# Covering a Charged Helix and a Basic Loop: An Antibody Against a LexA-Family Regulator

How does a binder cover a greasy strip of helix that has charges on every side? The target is a putative LexA family transcriptional regulator from unclassified Caudoviricetes, and the sequence shown may be one domain of it. At the chosen site, one helix offers Val16, Leu17 and Trp19 alongside acidic Asp13 and Glu20 and basic Arg21. Next to it runs a loop rich in positive charge, with Lys57, His58, Lys61, Arg63 and Arg66, leading to Met68 and His69. A good partner must bury the greasy residues without leaving the charged ones unanswered.

The binder is an antibody Fv. Its residues are always labelled heavy or light; residues without a chain label belong to the target. Numbering runs sequentially along each chain. Every structure and every binding outcome here is computed, not measured.

Target: MQELTQSQQIVLDAIVLLWERQGYPPTQYEIAAETKKSPQATYFTIGILHKKGYIEKHKHKARSIRVMHTNGSENE

Starting design: VH: QVQLVQSGAEVKKPGSSVKVSCKASGYTFTSHSMHWVRQAPGQGLEWIGYIIPYYDETEYNQNFKDKATITADESTNTAYMELSSLRSEDTAFYFCARARIFPDYWGQGTTVTVSS VL: DIQLTQSPSSLSASVGDRVTMSCKSSQSLSLYDDYIVYLAWYQQKPGKAPKLLIYWADVLESGVPSRFSGSGSGTDFTLTISSLQPEDIATYYCHQVSPGRTFGGGTKLEIK

Co-folded model of the target and the binder:
Amino acid sequence: MQELTQSQQIVLDAIVLLWERQGYPPTQYEIAAETKKSPQATYFTIGILHKKGYIEKHKHKARSIRVMHTNGSENE
Amino acid sequence: QVQLVQSGAEVKKPGSSVKVSCKASGYTFTSHSMHWVRQAPGQGLEWIGYIIPYYDETEYNQNFKDKATITADESTNTAYMELSSLRSEDTAFYFCARARIFPDYWGQGTTVTVSS
Amino acid sequence: DIQLTQSPSSLSASVGDRVTMSCKSSQSLSLYDDYIVYLAWYQQKPGKAPKLLIYWADVLESGVPSRFSGSGSGTDFTLTISSLQPEDIATYYCHQVSPGRTFGGGTKLEIK
């Protein structure tokens, strides 16, 4: 299991909170605006969250992020 | 350890109001939404509404828009639900539940009994 | 509003049986060829709060026994217990998390 940095946690929280607010998955642009980060940095961080198992996403779909209930611990 | 601790049982008369509290600990309060769900005796679960404390925004089941008011206090990590104009049909268990999209931790429940 | 219809309303089975129960939605809960499915299953024992078993229709929550599984997409969903255990006596609810969040009416599971 791989821990999140503070920056990575902020992006994960934004994904969840925007989804809760709007009722559907946010785009990476919407996430970037919410976290006040560049779209490029946001895209990179989303890739890290996916690699670590905190989210899943569908290739080629703009609103395809889904959050996984991982512990963020060494248990996988 | 994530905990949601709700206030104690309430016995109320028709026409009055009640405010149920849900104190959260063991996680960052503003990172999740907080939902309220009721269950009348012998019946199923009914979603009342939620608050997103980070945005201070609420959404309600249409059937509860004139019945329930949901608030949160970030300084005490506590969500509240107030039920107004109580009727006997409001007799139920009331649960709070935090959610990361899906509710994953629930409070112990609060019995509200409305009787004359 | 999205209505969820669970069947059967009650179910009796023996320890070790494979148990299935159904949840049908009035509208599709799926996106992107069933990649995102807004459906979860909860277990509730008498006098207790509900417990999350399955989310995204088929993802097992941490700490939930592997005998539980979820399947389905679109409007038709199934919860399966591969080998029923005595502690599985409970009522099971499906729950959708699209706008207007609703619960099914529940399936009460008893042991013969």

In each problem the parent is the best design so far. Try to answer before reading on.

## Met68 and the Glu20 region

Take the mutant light V59I + light V97N. In the parent, light Val59 (CDR-L2) packs on Met68, while light Val97 (CDR-L3) has no steady contact. How would you characterise its predicted binding?

Essentially unchanged, so the parent stays. Light Ile59 still packs on Met68 and light Asn97 still finds no steady partner. Elsewhere, light Arg101 loses its salt bridge with Glu20 while heavy Ile101 gains packing on Val16. Isoleucine is probably just a slightly larger version of the same greasy contact.

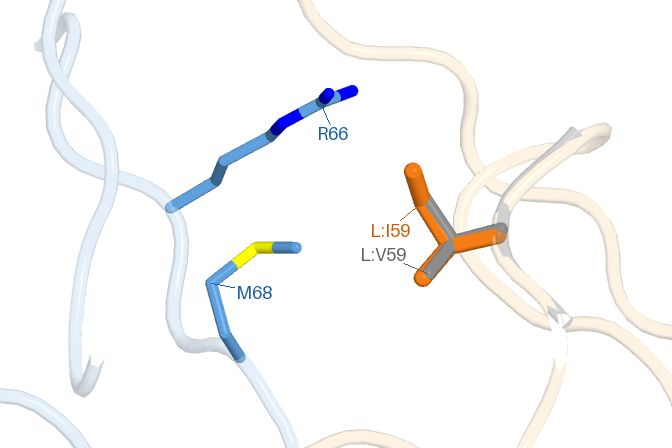
Close-up of light V59I near target Arg66 and Met68, with the old side chain gray, the new one orange and the target's residues blue. Each close-up shows one of several predicted models, with close polar atoms joined by dashes; the discussion ignores those that don't recur across predictions.

Next, heavy S33R. Heavy Ser33 (CDR-H1) hydrogen-bonds to Glu20 and packs on it. Is this substitution a predicted gain, a loss, or neutral?

A loss, and the parent is kept. Heavy Arg33 does form a salt bridge with Glu20, but heavy Tyr50 loses its hydrogen bond to the Glu20 backbone and heavy Ile52 stops packing on Glu20. The likely reason is size: the long side chain seems to cost its neighbours more than its charge brings.

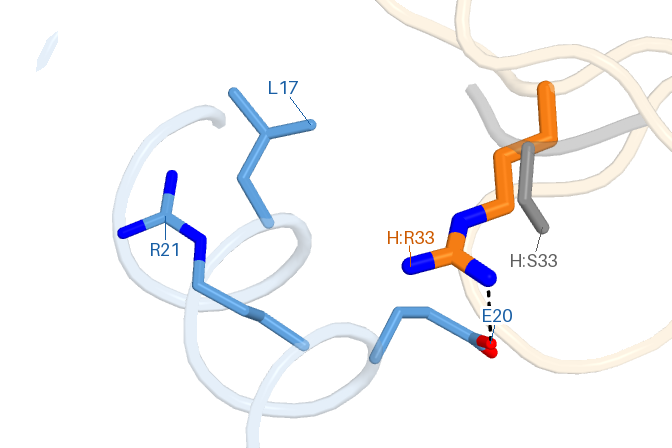
Close-up of heavy S33R with target residues Leu17, Glu20 and Arg21.

Now three substitutions together: heavy I52V + heavy D104R + light R101W. In the parent, heavy Ile52 (CDR-H2) packs on Glu20 and Arg21, heavy Asp104 (CDR-H3) packs on His69, and light Arg101 (CDR-L3) forms a salt bridge with Glu20. True or false: this mutant is predicted to bind more strongly?

False; predicted binding is far weaker, and none of the three is kept. The model no longer places the binder reliably, so there are no new contacts to interpret, and the trial cannot say which substitution does the damage.

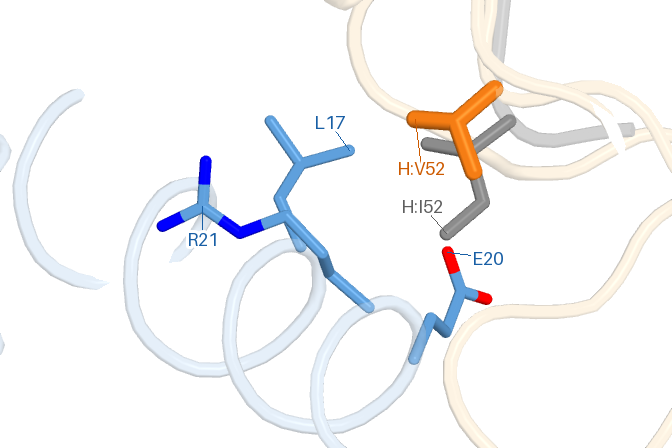
Close-up of heavy I52V with target residues Leu17, Glu20 and Arg21.

## The basic loop and His69

Consider light Y35W. Light Tyr35 (CDR-L1) packs on Glu56, Lys57, His58 and Arg66. Its side chain hydrogen-bonds to the backbone of Glu56 and Lys57, and its own backbone hydrogen-bonds to Arg66. How would you characterise the mutant's predicted binding?

Improved, so light Trp35 joins the parent. It keeps all the packing and adds Ser64, its side chain now hydrogen-bonds to the Ser64 backbone, and the backbone bond to Arg66 survives. A larger aromatic surface that still carries a polar group plausibly suits this loop.

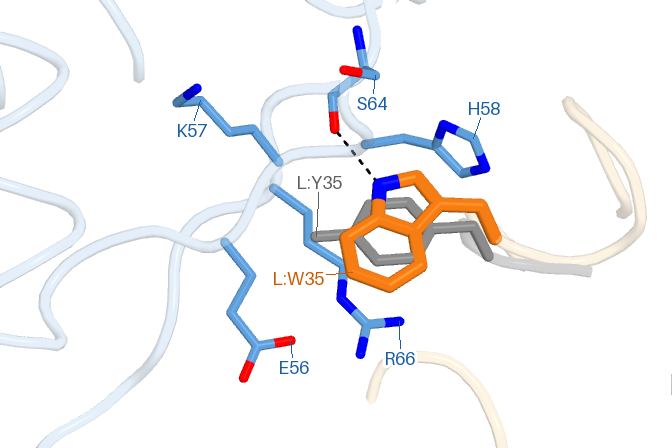
Close-up of light Y35W with target residues Glu56, Lys57, His58, Ser64 and Arg66.

On the same chain, take light E61K. Light Glu61 (CDR-L2) hydrogen-bonds to His69 and packs on it. Gain, loss, or neutral by prediction?

A loss; light Glu61 stays. Light Lys61 makes no steady contact. Heavy Asp104 picks up a hydrogen bond to His69, but heavy Arg100 loses one to the Met68 backbone. Reversing the charge probably removes a good partner for histidine and puts a positive group near an already basic surface.

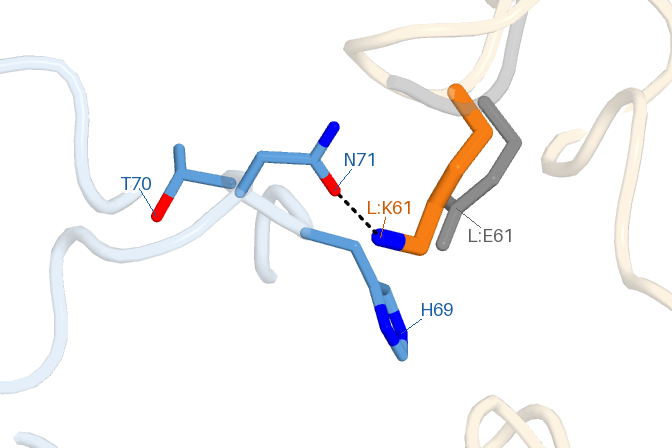
Close-up of light E61K with target residues His69, Thr70 and Asn71.

## The helix from Asp13 to Arg21

The next mutant is heavy H32R + heavy F102L. Heavy His32 (CDR-H1) only grazes Leu17, and heavy Phe102 (CDR-H3) only grazes His69. True or false: the pair is predicted to strengthen binding?

True; predicted binding improves, and both substitutions are carried forward. Heavy Arg32 forms a salt bridge with Asp13, packs on Val16 and Thr70, and hydrogen-bonds to Thr70. Heavy Leu102 has no steady contact. Opposite charges meeting at Asp13 are the likeliest explanation, though the two changes are not tested apart.

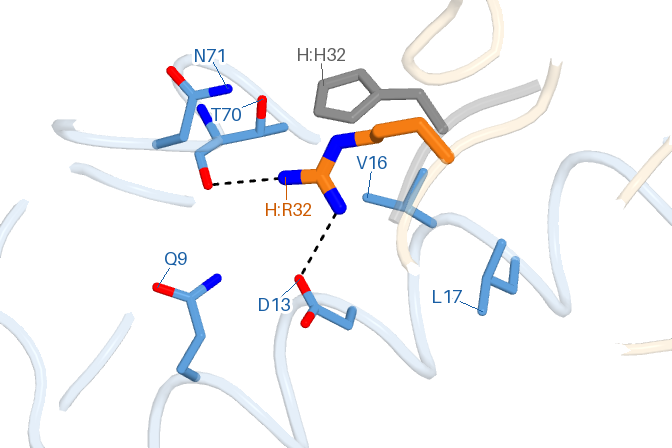
Close-up of heavy H32R with target residues Gln9, Asp13, Val16, Leu17, Thr70 and Asn71.

Try heavy Y27D + heavy S33Y. Heavy Tyr27 (CDR-H1) has no steady contact, whereas heavy Ser33 hydrogen-bonds to Glu20. How would you characterise the predicted binding?

Severely impaired, so the parent stands. Neither new residue has a dependable position in the model, and there are no contacts from which to read a cause or divide the blame.

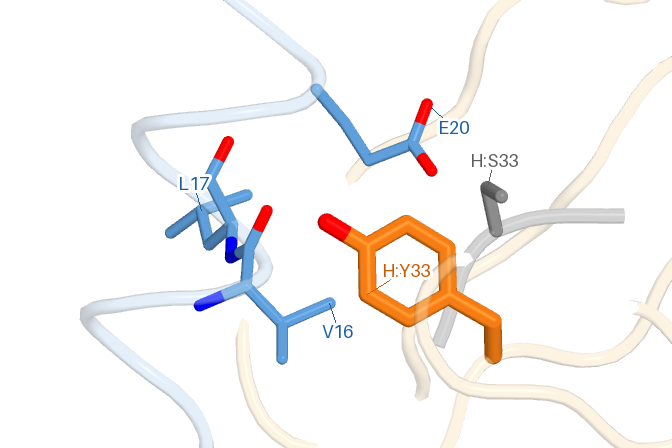
Close-up of heavy S33Y with target residues Val16, Leu17 and Glu20.

Now heavy I52Y + light Y38F. Heavy Ile52 packs on Glu20 and Arg21. Light Tyr38 (CDR-L1) packs on Trp19, and its side chain hydrogen-bonds to Trp19 and to the Gly23 backbone. Predicted gain, loss, or neutral?

A large loss; neither is adopted. Heavy Tyr52 now packs on Leu17 instead of Glu20 and Arg21, while heavy Tyr54 loses its own packing on Leu17. Light Phe38 still packs on Trp19 but makes neither hydrogen bond. The bulkier residue at heavy 52 may be displacing its neighbour, but the two changes remain entangled.

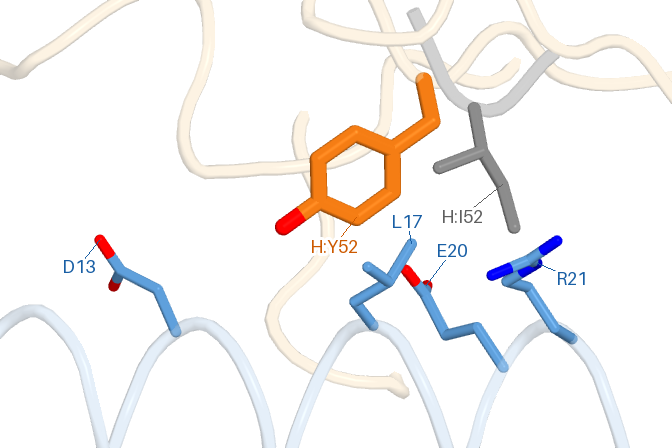
Close-up of heavy I52Y with target residues Asp13, Leu17, Glu20 and Arg21.

Return to heavy 33 with S33P. The parent's serine hydrogen-bonds to Glu20. True or false: proline is predicted to strengthen binding there?

False; predicted binding gets weaker, and serine remains. Heavy Pro33 packs on Glu20 but makes no hydrogen bond, and heavy Ile101 loses its backbone hydrogen bond to the same residue. Proline is small enough, but its side chain has no polar group to offer Glu20, which probably matters.

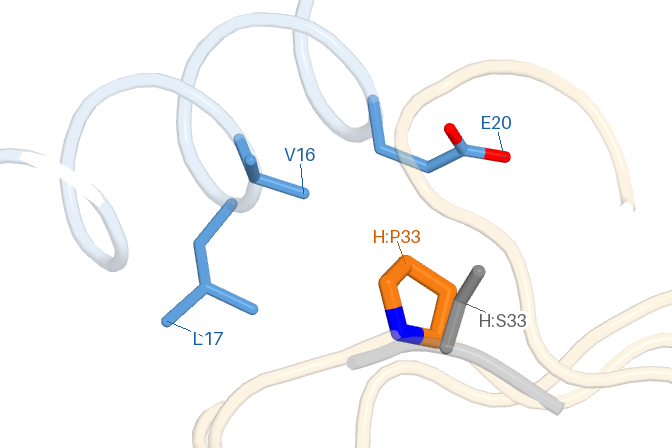
Close-up of heavy S33P with target residues Val16, Leu17 and Glu20.

Consider heavy R98K. Heavy Arg98 (CDR-H3) has only marginal contact with Thr70. How would you characterise the mutant's predicted binding?

About the same, so arginine is retained. Heavy Lys98 packs on Glu74 and forms a salt bridge with it, yet heavy Ile101 loses its backbone hydrogen bond to Glu20. The gain and the loss may roughly cancel.

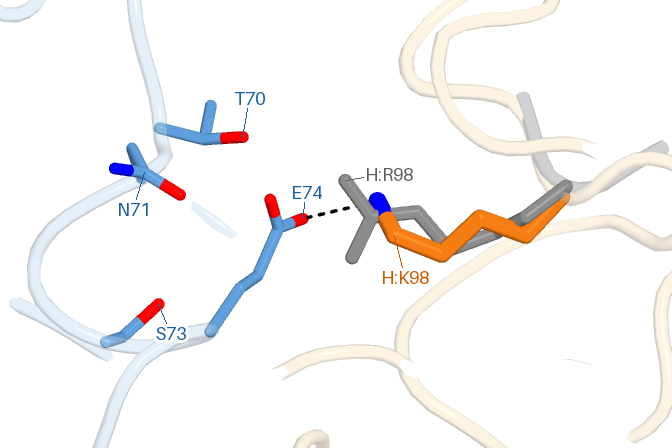
Close-up of heavy R98K with target residues Thr70, Asn71, Ser73 and Glu74.

## Light 35 on the loop, heavy 54 on Leu17

Take light W35L. The parent's tryptophan packs on Glu56, Lys57, His58, Ser64 and Arg66, its side chain hydrogen-bonds to the Ser64 backbone, and its backbone hydrogen-bonds to Arg66. Predicted gain, loss, or neutral?

A loss; tryptophan stays. Light Leu35 keeps the backbone bond to Arg66 but packs only on His58 and Lys61. Leucine is smaller and has neither an aromatic ring nor a polar group, so it likely covers too little of the loop.

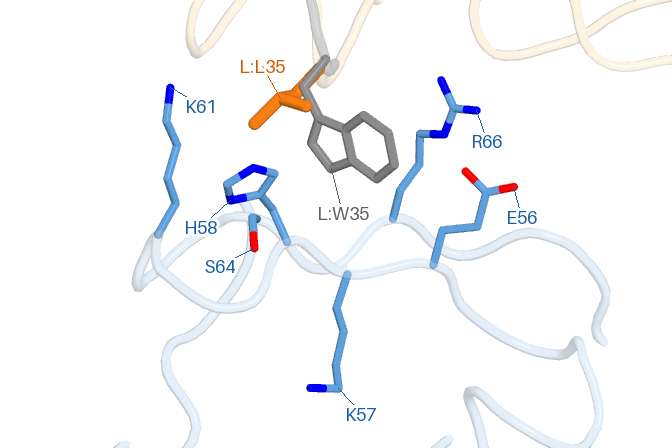
Close-up of light W35L with target residues Glu56, Lys57, His58, Lys61, Ser64 and Arg66.

Next is heavy Y54L. Heavy Tyr54 (CDR-H2) packs on Leu17. True or false: this mutant is predicted to bind more strongly?

False; predicted binding is essentially unchanged, and the parent keeps tyrosine. Heavy Leu54 also packs on Leu17. Some contacts shift elsewhere, including the loss of heavy Ile52's packing on Glu20. At this spot, either greasy side chain seems able to cover Leu17.

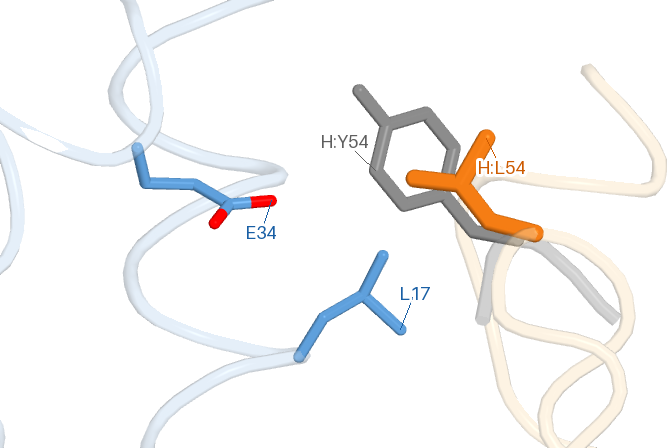
Close-up of heavy Y54L with target residues Leu17 and Glu34.

Combine heavy S33Y + light W35T. The parent has heavy Ser33 hydrogen-bonded to Glu20, and light Trp35 spread over the loop as before. How would you characterise the predicted binding?

Severely impaired; both substitutions are dropped. Heavy Tyr33 packs on Leu17, Glu20 and Arg21, and its side chain hydrogen-bonds to the backbone of Leu17 and Arg21, but heavy Tyr50 loses its contacts with Glu20. Light Thr35 packs only on His58 and Ser64, with a hydrogen bond to Lys61. Size is plausibly wrong at both places, too large at one and too small at the other, but their shares cannot be separated here.

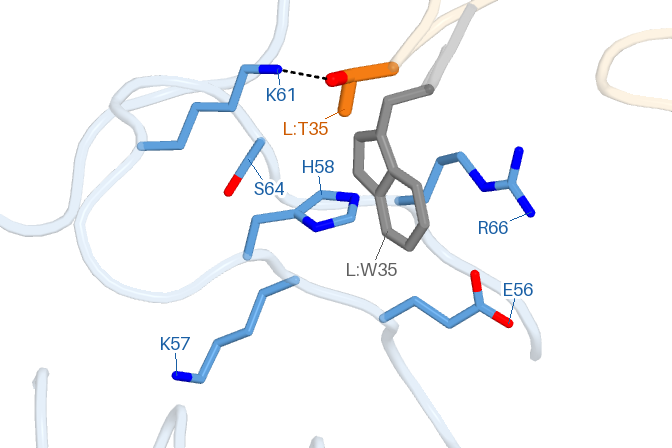
Close-up of light W35T with target residues Glu56, Lys57, His58, Lys61, Ser64 and Arg66.

Now heavy R32Y + heavy Y54R + light W35F. Heavy Arg32 bridges to Asp13 and also contacts Val16 and Thr70, heavy Tyr54 packs on Leu17, and light Trp35 holds the loop. Predicted gain, loss, or neutral?

A loss, and the parent is unchanged. Heavy Tyr32 merely brushes Glu74. Heavy Arg54 still packs on Leu17. Light Phe35 keeps tryptophan's packing and the backbone bond to Arg66, but not the side-chain bond to Ser64. Losing the positive charge opposite Asp13 may contribute, though three changes came together.

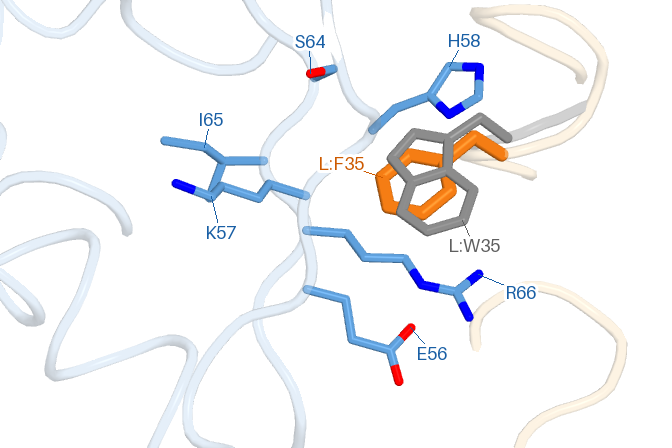
Close-up of light W35F with target residues Glu56, Lys57, His58, Ser64, Ile65 and Arg66.

## Both chains, from Leu17 to Asn71

Consider heavy Y55W + heavy R100Y + light S62R. Heavy Tyr55 (CDR-H2) packs on Leu17, Arg21 and Glu34 and hydrogen-bonds to Glu34. Heavy Arg100 (CDR-H3) packs on Thr70, and its side chain hydrogen-bonds to the Met68 backbone. Light Ser62 (CDR-L2) has no steady contact. True or false: the trio is predicted to strengthen binding?

True; predicted binding improves, and all three enter the parent. Heavy Trp55 gives up the hydrogen bond but adds packing on Leu18. Heavy Tyr100 packs on Val16, Val67, His69 and Ser73, with a backbone hydrogen bond to His69. Light Arg62 packs on and hydrogen-bonds to Asn71. The larger side chains probably cover more of the target, but the credit belongs to the set.

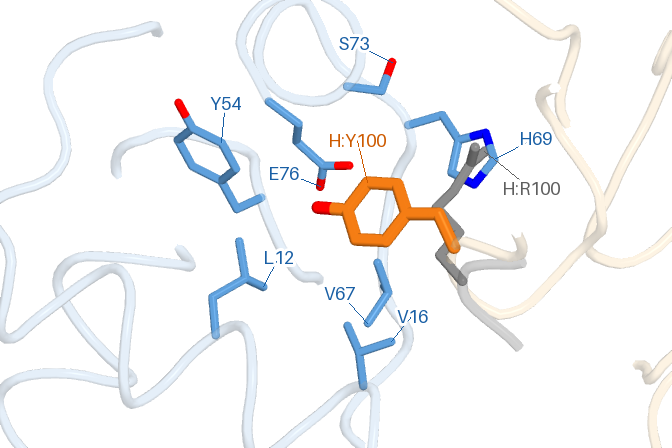
Close-up of heavy R100Y with target residues Leu12, Val16, Tyr54, Val67, His69, Ser73 and Glu76.

Test heavy S33Y by itself. Heavy Ser33 still hydrogen-bonds to Glu20. How would you characterise the predicted binding?

Severely impaired, so serine is kept. Heavy Tyr33 packs on Leu17, Glu20 and Arg21, and its side chain hydrogen-bonds to the Arg21 backbone. In exchange, heavy Tyr50 loses its bond to the Glu20 backbone, heavy Ile52 leaves Arg21 and heavy Ser31 leaves Asp13. With no other change to blame, tyrosine's bulk is the likely problem.

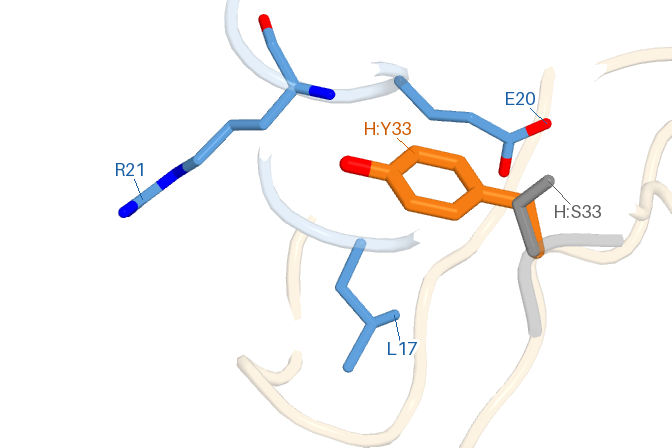
Close-up of heavy S33Y with target residues Leu17, Glu20 and Arg21.

Finally, heavy R32Y + heavy W55Y + light W35Y. Heavy Arg32 bridges to Asp13 and packs on Val16. Heavy Trp55 packs on Leu17, Leu18, Arg21 and Glu34. Light Trp35 packs on Glu56, Lys57, His58 and Ser64, and keeps its hydrogen bonds to Ser64 and Arg66. Predicted gain, loss, or neutral?

A loss; none is adopted. Heavy Tyr32 has no steady contact. Heavy Tyr55 regains the bond to Glu34 but loses Leu18. Light Tyr35 packs well and bonds to the Lys57 backbone instead of Ser64's. Heavy Tyr100 drifts from His69 towards Leu12 and Asp13. The missing charge at heavy 32 may again matter, but the trial does not isolate it.

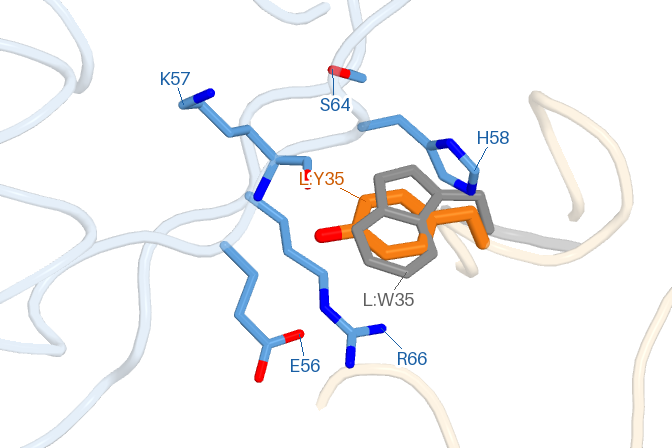
Close-up of light W35Y with target residues Glu56, Lys57, His58, Ser64 and Arg66.

## What this target wants from a binder

The best design overall is the parent that stands after this last problem. It carries heavy H32R, F102L, Y55W and R100Y with light Y35W and S62R, and its predicted binding is far better than the starting design's.

Final design: VH: QVQLVQSGAEVKKPGSSVKVSCKASGYTFTSRSMHWVRQAPGQGLEWIGYIIPYWDETEYNQNFKDKATITADESTNTAYMELSSLRSEDTAFYFCARAYILPDYWGQGTTVTVSS VL: DIQLTQSPSSLSASVGDRVTMSCKSSQSLSLYDDWIVYLAWYQQKPGKAPKLLIYWADVLERGVPSRFSGSGSGTDFTLTISSLQPEDIATYYCHQVSPGRTFGGGTKLEIK

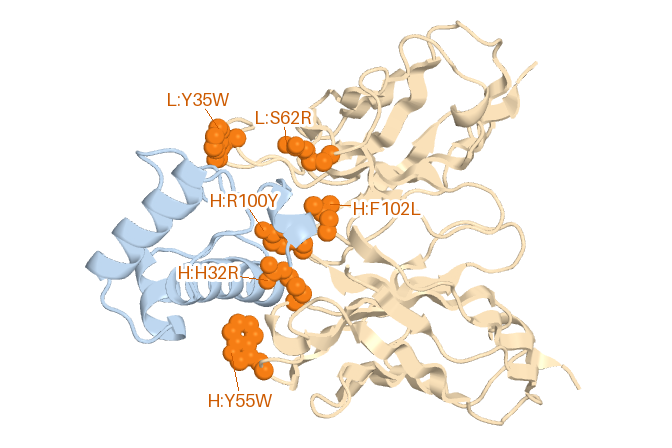
The whole final complex, with the target pale blue, the binder pale orange and the side chains that differ from the start shown as orange spheres.

The predictions favor a small, polar residue at heavy 33, where serine meets Glu20. Arginine, proline and tyrosine each do worse there when tested alone, so avoid bulk, and do not expect a salt bridge to make up for it.

At light 35 they favor tryptophan. Tyrosine and leucine both rank lower in single comparisons; phenylalanine and threonine also appear in weaker mutants, but only alongside other changes.

Opposite Asp13, a positive side chain at heavy 32 looks useful. Arginine arrives in an improved pair, and tyrosine appears there only in weaker combinations. Near His69, light 61 should stay acidic rather than become lysine.

Leu17 wants greasy cover from heavy 54, where tyrosine and leucine are predicted to be equivalent. Large aromatics at heavy 55 and 100, with arginine at light 62 reaching Asn71, are favored as a group, not individually proven. Isoleucine at heavy 52 is best left alone, since both mutants that change it fare far worse, though each also changes something else.

Some positions are tolerant: light 59 accepts valine or isoleucine against Met68, and heavy 98 accepts arginine or lysine. The wider lesson is that a new contact counts only if its neighbours keep theirs.